The starting design was a 69-residue minibinder that rested its second and fourth helices against a MobA-like NTP transferase domain-containing protein from Actinomycetaceae. All structures and binding effects described here were computed, not measured.

Target sequence: MSERPAGPAAVDVVVLAGGTGRRLGGARKPDVVARGARLLDHVLAGLAGLAPSASTTGGAEGPPGRVVVVAPEEVALPPGVLRALEDPPLGGPVAGLAAGLARLARAPGPSALTGVVTCDAPESWRALPALIAEVRQGGDARDGACVREADRVQYLLGVYRTVALSECVAPGGAGLRNAPVRRVLGRLAVAHVDLGALGRAAHDLDTWEEVRAWDADG

Starting binder sequence: SRAEDEALLEELRREGGLSEIQYRLLRFYYFKMRAAGEISREELREIFERYKEDPEEFIEELMRRFYNQ

Co-folded model of the target and the binder:
Amino acid sequence: MSERPAGPAAVDVVVLAGGTGRRLGGARKPDVVARGARLLDHVLAGLAGLAPSASTTGGAEGPPGRVVVVAPEEVALPPGVLRALEDPPLGGPVAGLAAGLARLARAPGPSALTGVVTCDAPESWRALPALIAEVRQGGDARDGACVREADRVQYLLGVYRTVALSECVAPGGAGLRNAPVRRVLGRLAVAHVDLGALGRAAHDLDTWEEVRAWDADG
Amino acid sequence: SRAEDEALLEELRREGGLSEIQYRLLRFYYFKMRAAGEISREELREIFERYKEDPEEFIEELMRRFYNQ
């Protein structure tokens, strides 16, 4: 980061991939295969396709950032992707996010913006450019932007100023465990973005019916 | 070279009629294996020819190779 040319800052991405799929019979959702690949790999490939050749970024303007996947060791990760996990495991998505951010805080150090996605929405990466633009256009008063679909705010599909997000999920340096996402991230100054034509990016796959429907469309 | 890799991938996309998603996955798995020295252009072509009637299975085979190495 400090050695890069002047230009838009990189955007790091935290991919939440922990936990078991409730409605998928206990199967690990990141490992579920549809459209020829794991749900996790759809997200990772999408992130890679947004970046120029050297790394991943969610930004239309940014140089490449890092990707950290929050997942237990049983979930295989490709080379070039960082791993994190809250300790002890199963602390919930806020704790997982805090662990991902803590990993990114280590050298070479975090980007000014951090994207958050889950493997539950394999096309969620499509939303990141618009969210990055929203945060950058909102100036210093804005802590982030996340997707709103109908009346539901998707805090785990968003882009946030890294410092604000870190202080929010890990006040005093320790990640909050078993905390509701809305209660924690709802405290940030977050724009709620209705993506219109990109509404598919907000679509979680929570049941086998949804996975099969998504699979058949591809 | 990277240019030769790109040309091959475009050729396979056209020949196989790969969807946008299939092409994205092809690029993801291939370039990561390429950077690790785990696949050659010739090997990718051989896999494609084996599965050319079934693009989804072609991509699944790349995934299996990627994670089983």

On binder helix 2, L25 and F28 lay along the target helix bearing D41 to A48, flanked by I21 against target R35 and K32 against target P78. Helix 4 ran from the target's V33 to R38 loop toward its P78 and P79. Binder Y29 and Y67, one from each helix, both hydrogen-bonded to target D41. Each variant was made from the baseline, the best design up to that point.

The first edit, Y67->W, replaced a tyrosine that hydrogen-bonded to target R38 and D41 and lay against both and A76. When assessed, the variant was predicted to bind far less strongly than the baseline. No reliable pose emerged, leaving the cause uncertain.

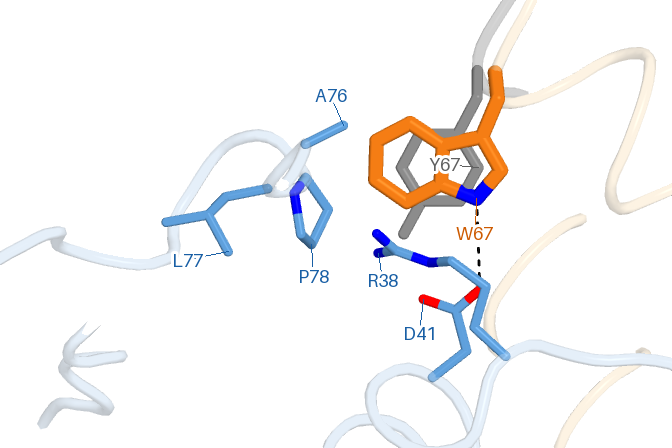
Y67->W is shown with the old side chain in gray, the new one in orange, and target R38, D41, A76, L77 and P78 in blue. These views use one predicted model apiece and draw its polar contacts as dashes; only those that persist from model to model count as bonds in the text.

E60->R reversed the charge of a helix 4 residue resting on target G36. In this variant, the modelled association was stronger than in the baseline, and the edit was carried forward. Arginine touched the same glycine, so the contacts did not explain the gain.

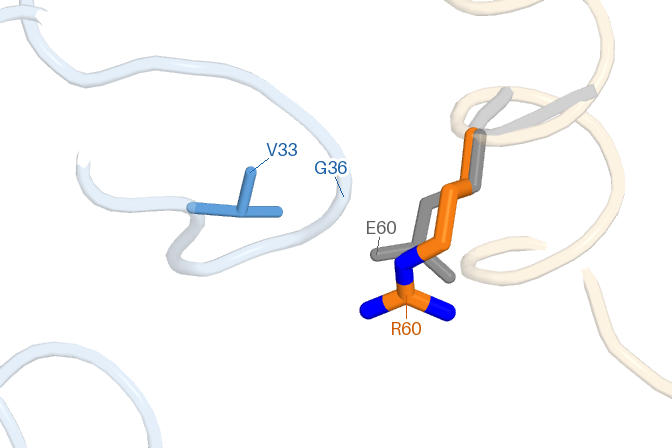
E60->R is shown with target V33 and G36.

F28->N put a small polar amide on helix 2 where a ring had covered target L44, A45, A48 and P78. The edit seemed highly unfavorable to predicted binding. The variant could not be placed with confidence, probably because asparagine could neither fill nor chemically match this nonpolar patch.

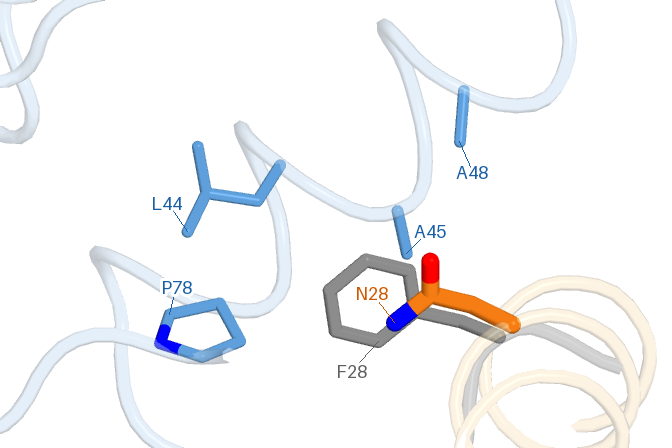
F28->N is laid onto the earlier design's pose, beside target L44, A45, A48 and P78.

P55->G changed a helix 4 proline that had no steady contact with the target. In the computational screen, it was predicted to strengthen binding greatly, and the variant became the baseline. Glycine made no steady contact either, and binder E56 lost its hydrogen bond to the backbone of target G36. A freer backbone may have let the helix settle better, but the contacts offered no explanation.

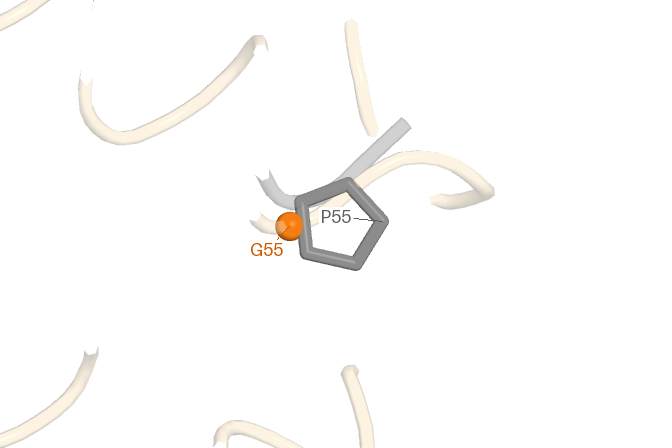
P55->G is shown with no target residue near enough to be drawn.

I21->E + K32->R altered both flanks of helix 2. The isoleucine had leaned on target R35, while the lysine had touched target P78 and hydrogen-bonded to the backbone of P79. Benchmarked against the baseline, the variant ranked higher for predicted binding, and both edits were kept. E21 formed a salt bridge with target R35 and met H42, whereas R32 only grazed target A48, P78 and P79. Binder R24 now reached target A45 and lay near the like-charged R126, which lost its salt bridge to binder E20. The new charge pair plausibly helped, although neither edit was tested alone.

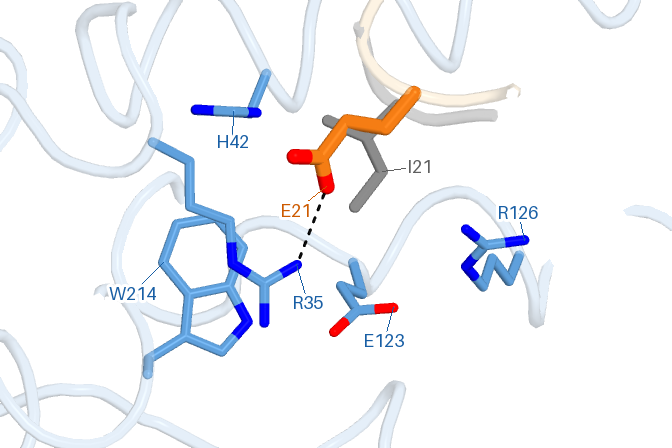
I21->E is shown with target R35, H42, E123, R126 and W214.

E56->R replaced a helix 4 glutamate that lay against target R35 and G36, close to the negative charge of D215. Introducing it gave no appreciable shift in computed binding, and the baseline stood. Arginine still touched target R35, formed a salt bridge with D215 and hydrogen-bonded to the backbones of D215 and G218. The cost of ordering a long side chain and stripping away its water may have offset these bonds.

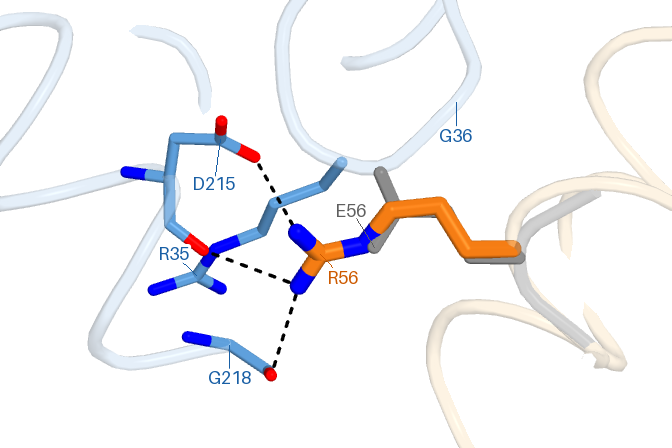
E56->R is shown with target R35, G36, D215 and G218.

M63->W enlarged a helix 4 residue nestled against target V33 and A37. On assessment, the variant was expected to bind far less strongly than the baseline. Tryptophan merely brushed target D41, and binder L25 lost target H42, although binder E21 gained packing against target R35. The rigid ring probably fitted poorly and disturbed the neighboring helix.

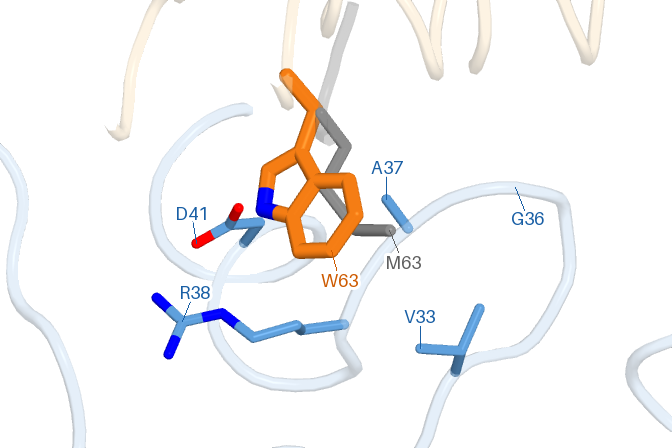
M63->W is shown with target V33, G36, A37, R38 and D41.

M63->S instead shortened the side chain that reached target V33 and A37. Here the predicted association was about as strong as in the baseline, which was retained. Serine made only glancing contact with target G36 and D41, and binder E21 again settled against target R35. Methionine's packing therefore appeared dispensable, suggesting that tryptophan had suffered from its shape.

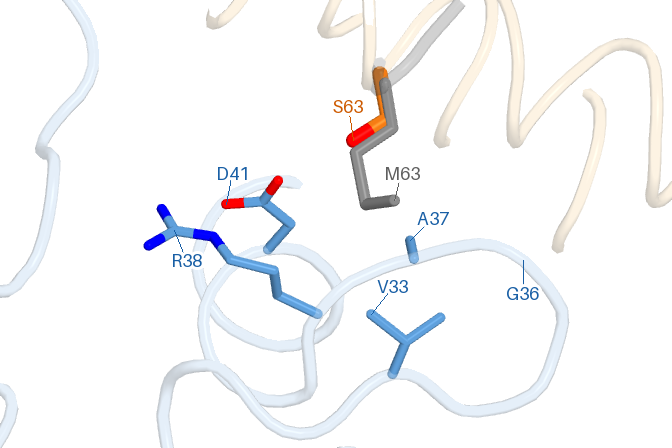
M63->S is shown with target V33, G36, A37, R38 and D41.

Y67->Q kept a polar group but removed the ring lying against target R38, D41 and A76. Placed in the baseline, it appeared strongly unfavorable to modelled binding. Glutamine scarcely reached target R38 and reproduced neither of tyrosine's hydrogen bonds. Binder L25 gained target A45 and binder R32 bonded to the backbone of target P79, but these apparently could not replace a large aromatic side chain reaching target D41.

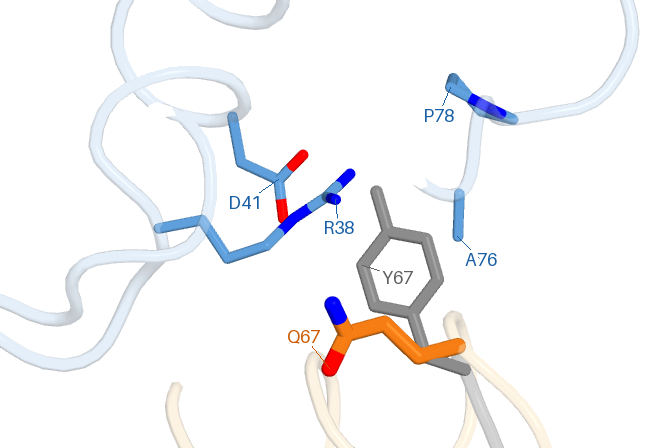
Y67->Q is shown with target R38, D41, A76 and P78.

L25->R placed a charge on helix 2 where leucine had sat against target A37 and H42. The screen predicted that it would weaken binding severely. No dependable pose was obtained, and a likely reason was the cost of burying a long, charged side chain in a space suited to a compact nonpolar one.

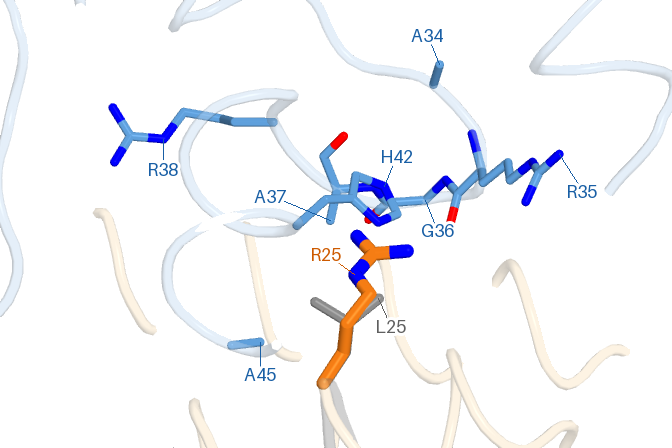
L25->R is laid onto the earlier design's pose, among target residues including R35, A37, R38 and H42.

F28->L offered a smaller hydrophobic side chain to target L44, A45 and P78, the ring's partners in this baseline. Compared with the baseline, the variant ranked far lower for predicted binding. Leucine held target L44 and A45 and added D41, but lost P78. Binder L25 gained target D41 and A45, and binder R32 bonded to the backbone of target P79. Together with the asparagine result, this suggested that the site needed the ring's reach as well as its nonpolar character.

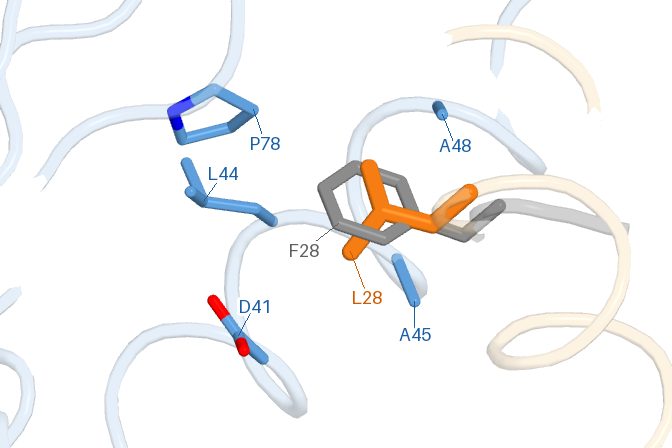
F28->L is shown with target D41, L44, A45, A48 and P78.

R60->G removed the arginine introduced earlier, which rested on target G36. The result was essentially no change in predicted binding, and arginine stayed. Glycine hardly touched target G36, and binder E56 lost that contact too. The earlier gain may thus have come more from removing glutamate than from adding arginine.

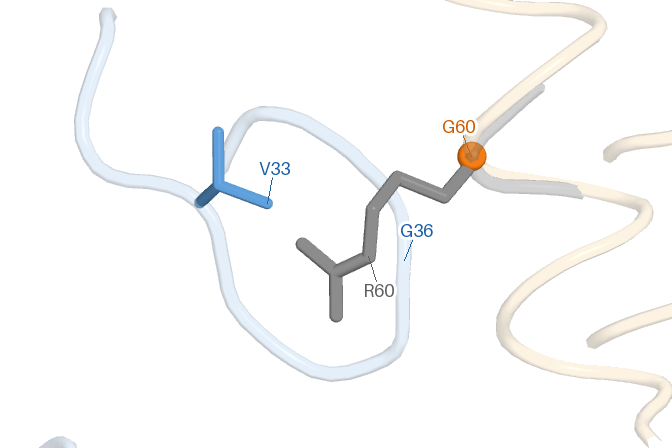
R60->G is shown with target V33 and G36.

M63->I exchanged the flexible side chain against target V33 and A37 for a branched one of similar size. When evaluated, the variant was computed to bind much less strongly than the baseline. Isoleucine retained only target A37. Binder L25, E56 and Y67 lost their packing against target H42, R35 and R38, respectively, while binder E21 gained some against target R35. Since serine had been tolerated, bulk close to the backbone probably shifted how the helices sat.

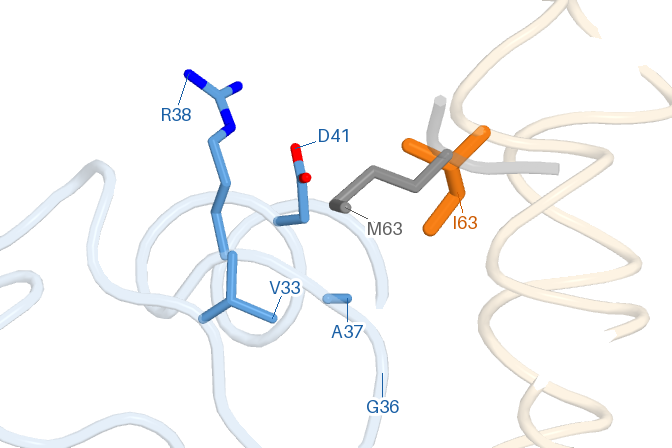
M63->I is shown with target V33, G36, A37, R38 and D41.

E21->R + E56->H replaced two glutamates, the first paired with target R35 and touching H42, the second lying on target R35 and G36 near D215. In this variant, the predicted association was weaker than in the baseline. R21 touched target R35 and H42 and formed a salt bridge with E123, but sat near the positive charges of R35 and R126. H56 met target R35 and bonded to its backbone and that of G218. Elsewhere, binder E20 regained its bridge to target R126, binder R60 made a backbone hydrogen bond with target G36, and binder M63 reached target R38. Repulsion at position 21 may have outweighed these additions, though the edits were not separated.

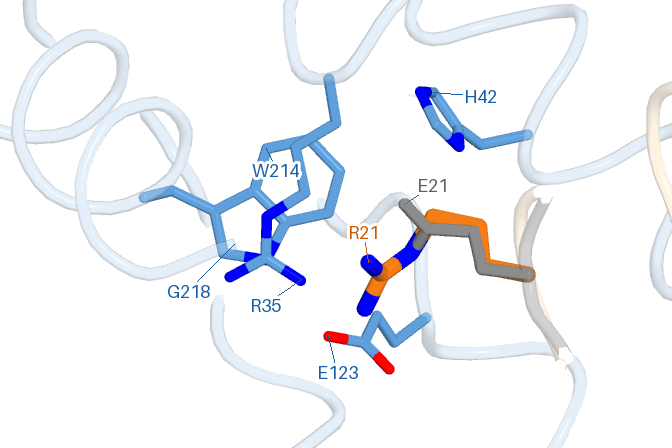
E21->R is shown with target R35, H42, E123, W214 and G218.

Y29->M + M63->K removed a tyrosine hydrogen-bonded to target D41 and put a charge where methionine met target V33 and A37. The pair seemed very unfavorable to computed binding. The complex could not be modelled reliably, and the missing hydroxyl, a lysine beside nonpolar residues, or both could have been responsible.

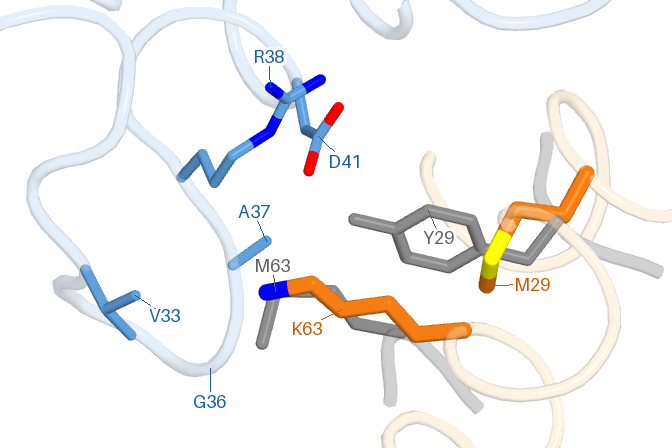
Y29->M + M63->K is shown with target V33, G36, A37, R38 and D41.

R24->V + M63->F shortened a helix 2 arginine lying on target A45 and W125 near R126, and replaced the methionine against target V33 and A37 with a ring. In the screen, the pair was predicted to weaken binding greatly. Valine kept only target A45, and phenylalanine met target V33 and R38. Binder E21 gained a hydrogen bond to target H42 and binder L25 reached target A45, while binder E56 lost target G36. Crowding at position 63 would fit the earlier variants, but losing target W125 may also have mattered.

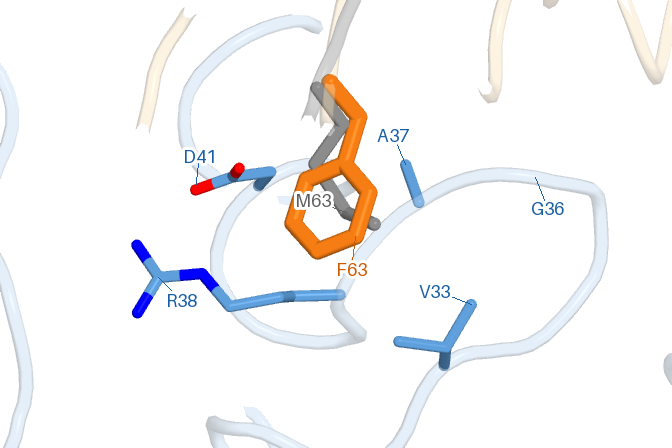
M63->F is shown with target V33, G36, A37, R38 and D41.

Y67->W was then made in the updated baseline, where tyrosine still bonded to target R38 and D41 and touched A76. Against this baseline, the variant ranked about equally for predicted binding, and tyrosine was retained. Tryptophan spread over target R38, D41, A76, L77 and P78 and kept a hydrogen bond to D41, while binder E56 lost target G36. The contrast with the first variant suggested that tolerance of the larger ring depended on the intervening edits.

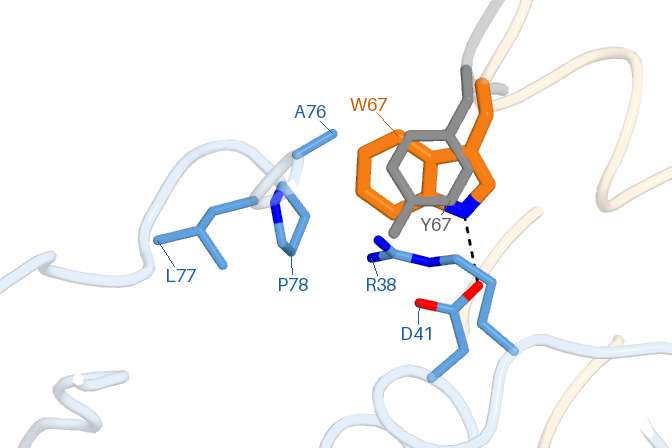
Y67->W is shown with target R38, D41, A76, L77 and P78.

The best design overall carried I21->E + K32->R + P55->G + E60->R. It ranked far above the starting design for predicted binding, and its interface was modelled with confidence.

Final binder sequence: SRAEDEALLEELRREGGLSEEQYRLLRFYYFRMRAAGEISREELREIFERYKEDGEEFIRELMRRFYNQ

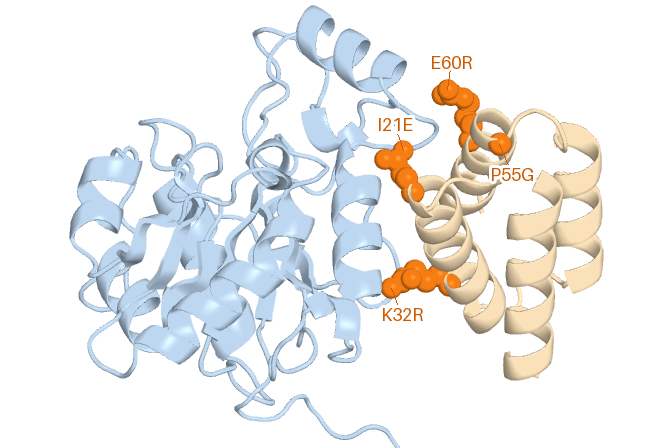
The whole final complex is shown with the target in pale blue, the binder in pale orange, and side chains that differ from the start as orange spheres.

Taken together, the predictions favored an interface carried by binder positions 25, 28 and 67. These called for nonpolar leucine against target A37 and H42, phenylalanine spanning target L44, A45 and P78, and an aromatic hydrogen-bond donor at target D41, with tyrosine more dependable than tryptophan. Binder Y29 and R24 appeared worth keeping, and an acid at position 21 appeared to suit target R35, though all three inferences came from paired edits. On helix 4, the predictions preferred glycine to proline at position 55, arginine or glycine over glutamate at 60, and flexible methionine or small serine at 63. They argued against arginine at 25, removing the ring at 28 or 67, and bulky or branched side chains at 63, and they gave no reward for extra polar bonds from position 56.